Engineer: A proline in a target loop sits in the middle of this site, with all three CDRs of a nanobody gathered around it. The target is a MIP18 family-like domain-containing protein from Campylobacter, possibly just one domain of it.

The target sequence: MIDKIYNELSKVVDPEIGFDIVSLGLIYDVKMQGDKAIVTMTFSTKSCPLHELILEWVQNAVQNVAKECEINLVWEPAWDISMAKEEVRNQLR

The starting nanobody: QLQLVESGGGLVQAGGSMRLSCAASRNADFVRMGWHRQAPGKQRELVAKIFDDGPSYADSVKGRFTISRDNTKNTVYLQMNSLKVEDTAVYYCAAQTGDKPTLYWGQGTQVTVSS

Modelled complex:
């Protein structure tokens, strides 16, 4: 179940950076509470006007494989580029 | 189905200029438009993008390349000045609409910079 959720989340591309939210390291945790997936995540900036749209995409992606989804949006620890996969960092130089 | 078509690539001498265009096959609410490139034997890299807070550029092209978008919002351009041999690559247009979480990609256009 958790692996299937990460696979679906990897289809969601951050419109500011242009890479998927899993490869960017924006997903901090995924756990199941019964039939509900709880996704703990953040954004690269607090000022992005598309946060609500991205959260909708995340919820839809998770609900492709889980019955319910709850998103826990956090700002600590603050995201930085070092959290992204190496191949993503190399493409952003 | 939305398609992105690049044009304007070709052969140019080092120090020269070239302008790439990317036209979308229909109007769409684009939340992001950008250019990537891939040189032979190298990983694809982001070159330039336009997003809410304006354009941004890879360090290797800052001051030389300019990304812009026309007022119809269905075409994005890449003006490339002071071209170097290391700018030789296939250049890909990429865009994202507000109704889909994934990127659309063009087929690519070859840019070859000769010394």
């Amino acid at each position: 179940m958790i692996d299937k959720i990460y696979n679906e989340l990897s289809k969601v591309v951050d419109p500011e950076i242009g890479f998927d939210i899993v490869s960017l390291g924006l997903i901090y945790d995924v756990k199941m509470q019964g039939d509900k997936a709880i996704v703990t995540m953040t954004f690269s900036t607090k000022s992005c006007p598309l946060h609500e749209l991205i959260l909708e995409w995340v919820q839809n992606a998770v609900q492709n494989v889980a019955k319910e989804c709850e998103i826990n949006l956090v700002w600590e620890p603050a995201w930085d580029i070092s959290m992204a996969k190496e191949e993503v960092r190399n493409q952003l130089r | 189905q939305l398609q992105l078509v690049e044009s304007g690539g070709g052969l140019v001498q080092a120090g020269g200029s070239m302008r790439l265009s990317c036209a979308a096959s229909r109007n769409a609410d684009f939340v992001r438009m950008g250019w990537h490139r891939q040189a032979p034997g190298k990983q694809r890299e982001l070159v330039a993008k336009i997003f809410d807070d304006g354009p941004s550029y890879a360090d290797s092209v800052k001051g030389r390349f300019t990304i812009s978008r026309d007022n119809t919002k269905n075409t994005v351009y890449l003006q490339m000045n002071s071209l170097k041999v290391e700018d030789t690559a296939v250049y890909y247009c990429a865009a994202q609409t507000g109704d889909k979480p994934t990127l659309y990609w063009g087929q690519g256009t070859q840019v070859t910079v000769s010394s």

How do they meet?

Analyst: The structures and outcomes here are all computed predictions, untested by experiment. Numbering runs sequentially along each chain, not by an antibody scheme. That proline is target P15, touched by binder V31, R32, F51 and Q96, and the binder hydrogen-bonds to the backbone of its loop. Nearby lie target P49, L50 and W57, while the binder's framework meets a helix at target E87 and Q91.

Engineer: How does K49R in the binder look for binding?

Analyst: Promising: predicted binding improves, and this design becomes the current lead. In CDR2, lysine and arginine both hydrogen-bond to the backbone of target E16. Lysine's packing against E16 disappears, as does binder E45's against target Q91, so the contacts don't explain the gain.

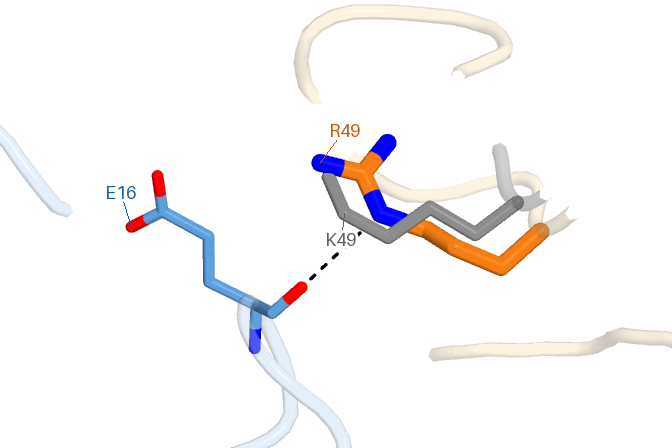
K49R beside target E16, with the old side chain gray, the new one orange and target residues blue. Throughout, dashed lines are the polar contacts of just the one model drawn; a bond that most other predictions lack is treated as absent in the text.

Engineer: Suppose D52R is introduced. What happens to binding?

Analyst: It is expected to weaken sharply, so the swap is dropped. The CDR2 aspartate rests against target P49, whereas the arginine design cannot be placed reliably. A long, positive side chain may fit poorly beside that nonpolar ring.

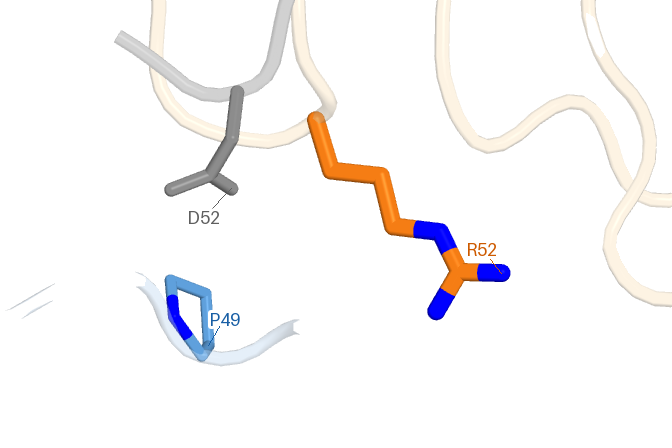
D52R beside target P49.

Engineer: Is V31I+K100D harmful or helpful?

Analyst: Helpful, by prediction, and both swaps join the current lead. In CDR1, valine touches target L50, and the larger isoleucine reaches target P15 as well. Binder position 100, in CDR3, only grazes target W57 with either residue. The added nonpolar contact is a plausible cause, but neither swap can be credited alone.

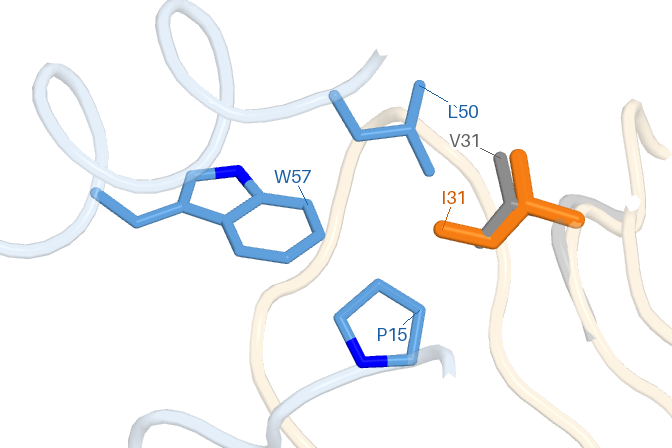
V31I with target P15, L50 and W57.

Engineer: Gain, loss or no change from F51Y?

Analyst: A large predicted loss, so F51 stays. This CDR2 ring nestles against target P15, E16 and L50, and with tyrosine no dependable binding arrangement emerges. The added hydroxyl may lack room, or be buried without a hydrogen-bond partner.

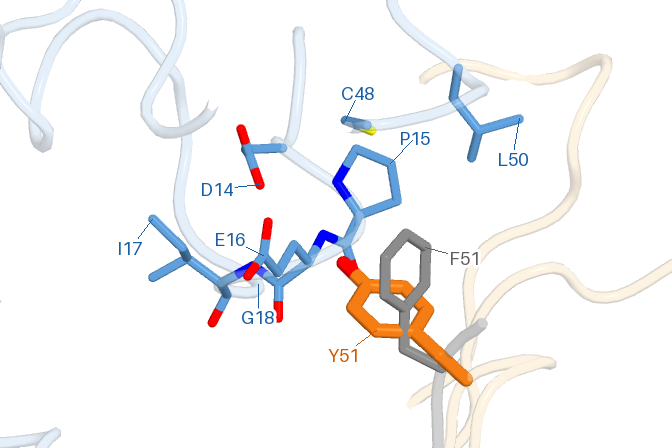
F51Y laid onto the earlier design's pose, with target residues including P15, E16 and L50.

Engineer: How does Q96V look?

Analyst: Poor; modelled binding deteriorates greatly, and the current lead stands. Q96, in CDR3, hydrogen-bonds to the backbone of target V13 and lies against target V13, P15 and W57. The valine design's placement is uncertain. Its shorter side chain cannot make that bond, which probably matters.

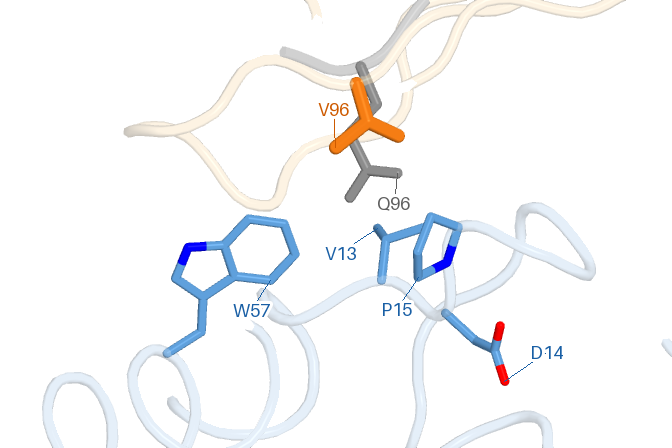
Q96V with target V13, D14, P15 and W57.

Engineer: Suppose Q96I goes in instead. What happens?

Analyst: Predicted binding again falls steeply, with no trustworthy pose, so glutamine is retained. Isoleucine offers more nonpolar surface than valine, but that apparently cannot replace an amide reaching the backbone of target V13.

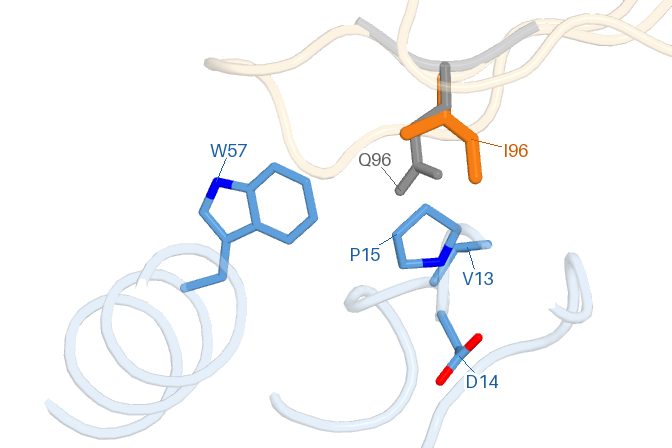
Q96I laid onto the earlier design's pose, with target V13, D14, P15 and W57.

Engineer: Is L103Y harmful or helpful?

Analyst: Very harmful, according to the prediction, and it is left out. The CDR3 leucine sits against target V13, a natural pairing of aliphatic side chains. The tyrosine design has no clear placement; perhaps its longer, rigid ring crowds the target loop.

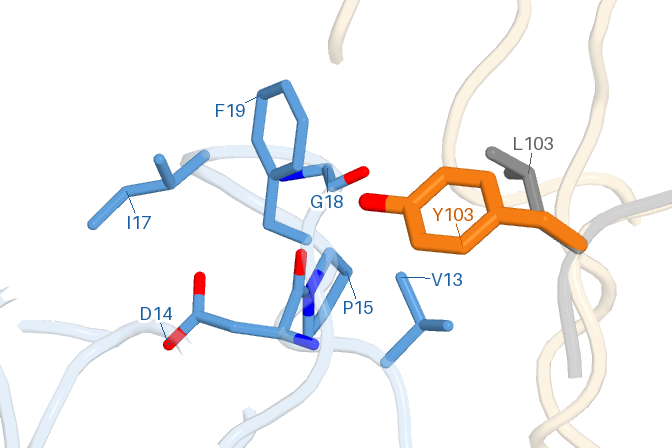
L103Y laid onto the earlier design's pose, with target residues including V13, P15 and F19.

Engineer: Gain, loss or no change from D100I?

Analyst: A large computed loss, with no reliable complex, so D100 remains. The aspartate only brushes target W57, so direct contacts don't account for this. Since lysine and aspartate are both accommodated, a charged residue here may help CDR3 keep its shape.

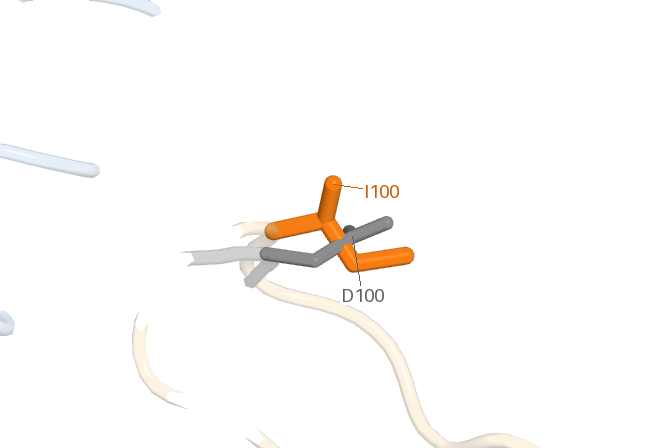
D100I, with no target residue close enough to be drawn.

Engineer: How does R32T+R49P look for binding?

Analyst: Poor; predicted binding drops a long way, and neither swap is kept. In the current lead, R32 of CDR1 hydrogen-bonds to the backbone of target P15 and I17 and leans on target P15 and G18. Binder R49 bonds to the backbone of target E16. The new design's pose is unresolved. Threonine probably lacks the reach, and proline cannot donate a hydrogen bond, but their effects can't be separated.

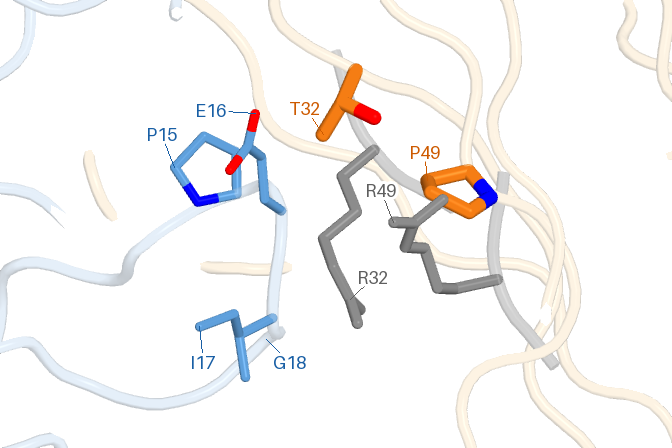
R32T+R49P with target P15, E16, I17 and G18.

Engineer: Suppose R49K restores the lysine. What then?

Analyst: Binding is expected to weaken, so arginine stays. The bond to the backbone of target E16 survives, and binder D53 no longer sits near that residue's like charge, which ought to help. Again the contacts leave the result unexplained, though both directions of the swap favor arginine. Its broad guanidinium group may simply be the better donor here.

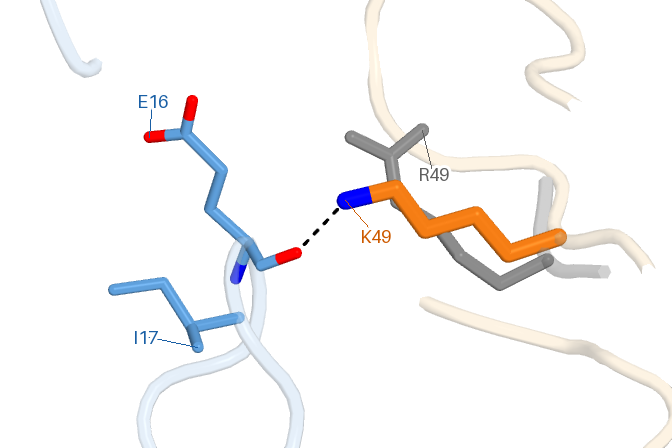
R49K with target E16 and I17.

Engineer: Is R32Y+G98Y harmful or helpful?

Analyst: Strongly harmful in the prediction, with no credible pose, and the current lead is unchanged. The design gives up arginine's bonds to the backbone of target P15 and I17. It also puts a bulky ring in place of a CDR3 glycine that just skims target L53 and W57 and may let the loop turn. Either swap could be responsible.

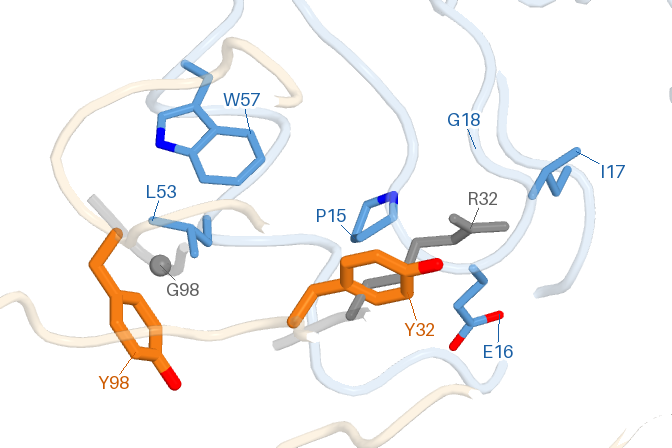
R32Y+G98Y with target P15, E16, I17, G18, L53 and W57.

Engineer: Gain, loss or no change from Q96L?

Analyst: A heavy predicted loss, so Q96 stays. Leucine is close to glutamine in size, yet this design cannot be placed with confidence either. Valine, isoleucine and leucine all lack the amide, suggesting that the hydrogen bond to target V13 matters more than extra hydrophobicity.

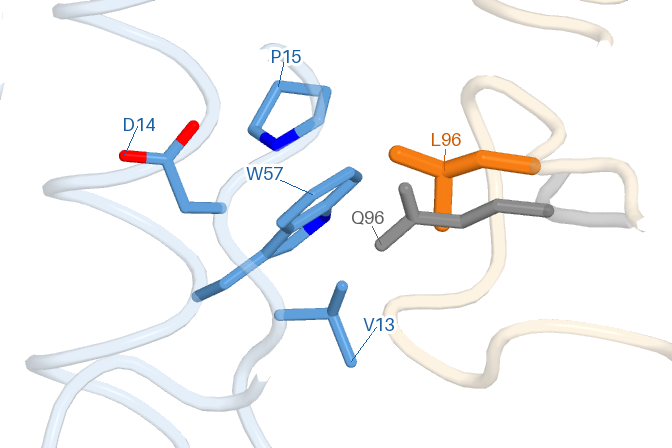
Q96L with target V13, D14, P15 and W57.

Engineer: How does R32W look?

Analyst: Poor; computed binding is much weaker, the pose is doubtful, and the swap is discarded. Tryptophan has a broad surface and a ring NH, but it probably cannot reproduce the way flexible arginine reaches the backbone at target P15 and I17.

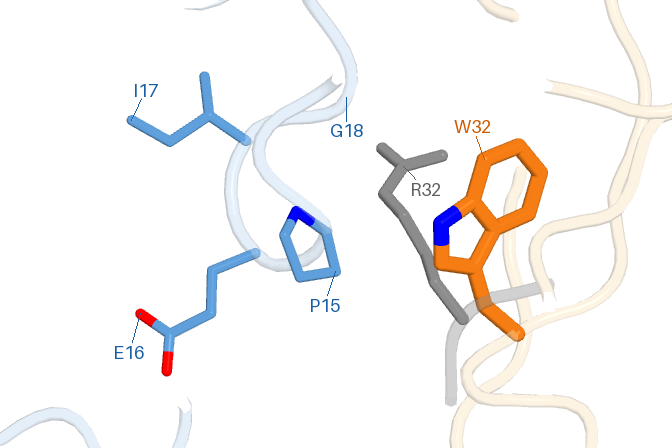
R32W with target P15, E16, I17 and G18.

Engineer: Suppose T102E is introduced. What happens to binding?

Analyst: It is predicted to weaken greatly, so threonine remains. In the current lead this CDR3 residue makes only glancing contact with target K11 and V13. Glutamate might seem a good partner for that lysine, but the design has no settled pose. Such light contacts don't explain so large a loss.

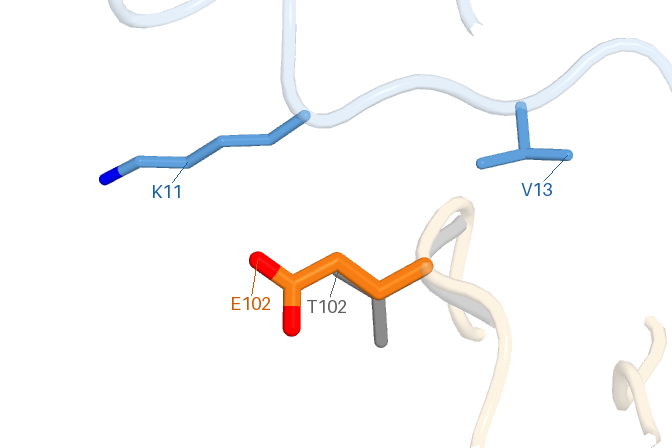
T102E laid onto the earlier design's pose, with target K11 and V13.

Engineer: Is R32Y on its own harmful or helpful?

Analyst: Very harmful, the prediction says, and R32 is kept. Tyrosine here is enough to leave the complex uncertain without G98Y, whose own effect remains unknown. As with tryptophan, an aromatic ring seems a poor substitute for arginine's bonds to the target backbone.

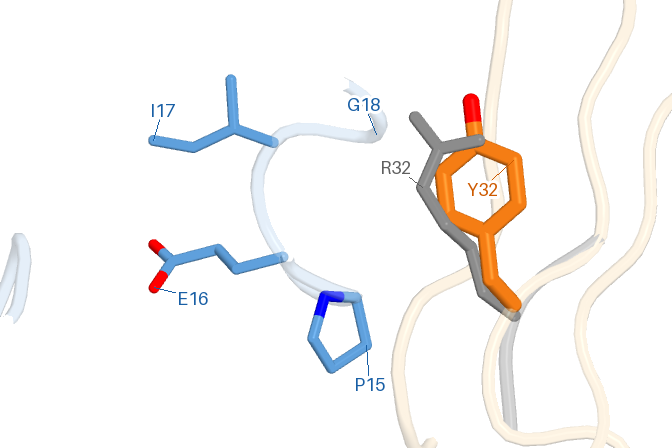
R32Y laid onto the earlier design's pose, with target P15, E16, I17 and G18.

Engineer: Gain, loss or no change from D52L?

Analyst: A predicted gain, and this design becomes the current lead. Where aspartate by now scarcely reaches target P49, leucine lies against both target P49 and L50. Binder R32 also gains a bond to the backbone of target E16, and binder D53 is no longer close to that glutamate's charge. This nonpolar patch seems to suit a hydrocarbon side chain better than either aspartate or arginine.

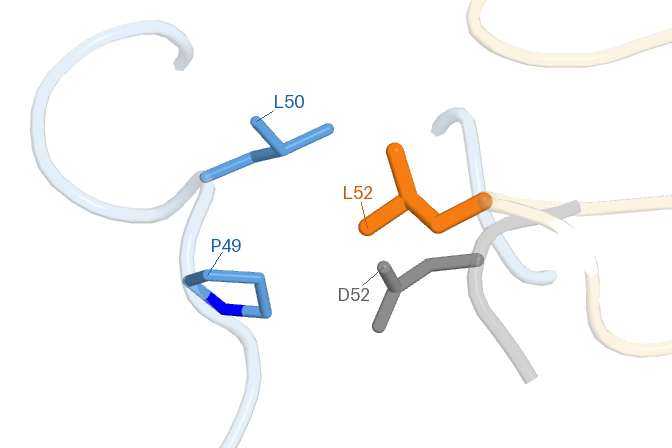
D52L with target P49 and L50.

Engineer: Which design is best overall?

Analyst: The one carrying V31I+K49R+D52L+K100D. It is predicted to bind far better than the start, with a confidently modelled interface.

Its sequence: QLQLVESGGGLVQAGGSMRLSCAASRNADFIRMGWHRQAPGKQRELVARIFLDGPSYADSVKGRFTISRDNTKNTVYLQMNSLKVEDTAVYYCAAQTGDDPTLYWGQGTQVTVSS

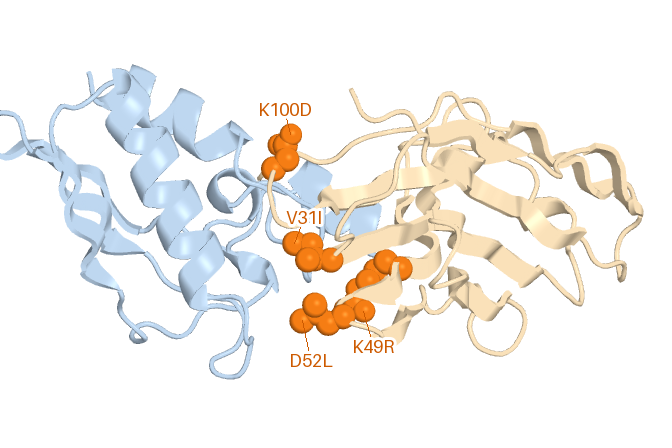
The whole final complex, target pale blue and binder pale orange, with the side chains that differ from the start as orange spheres.

Engineer: So what does this target want from a binder?

Analyst: The predictions favor hydrogen bonds to the backbone of the target's P15 loop, supplied by long polar side chains. Binder R32 reaches target P15, E16 and I17, binder R49 reaches target E16, and binder Q96 reaches target V13.

Around those bonds they favor well-fitted nonpolar residues: binder F51 against target P15, E16 and L50, binder L52 against target P49 and L50, and binder L103 against target V13. Binder I31 spans target P15 and L50, though its benefit appears only together with D100. Binder P101 pairs backbones with target V13, and framework Q43, E45 and L46 meet the target helix around Q91, but no swap probes these.

In the binder, the predictions argue against aromatics at 32, aliphatic residues at 96, tyrosine at 51 or 103, and charge at 52, especially arginine. They also disfavor isoleucine at 100 and glutamate at 102, so a CDR3 position with little target contact is not necessarily free to change.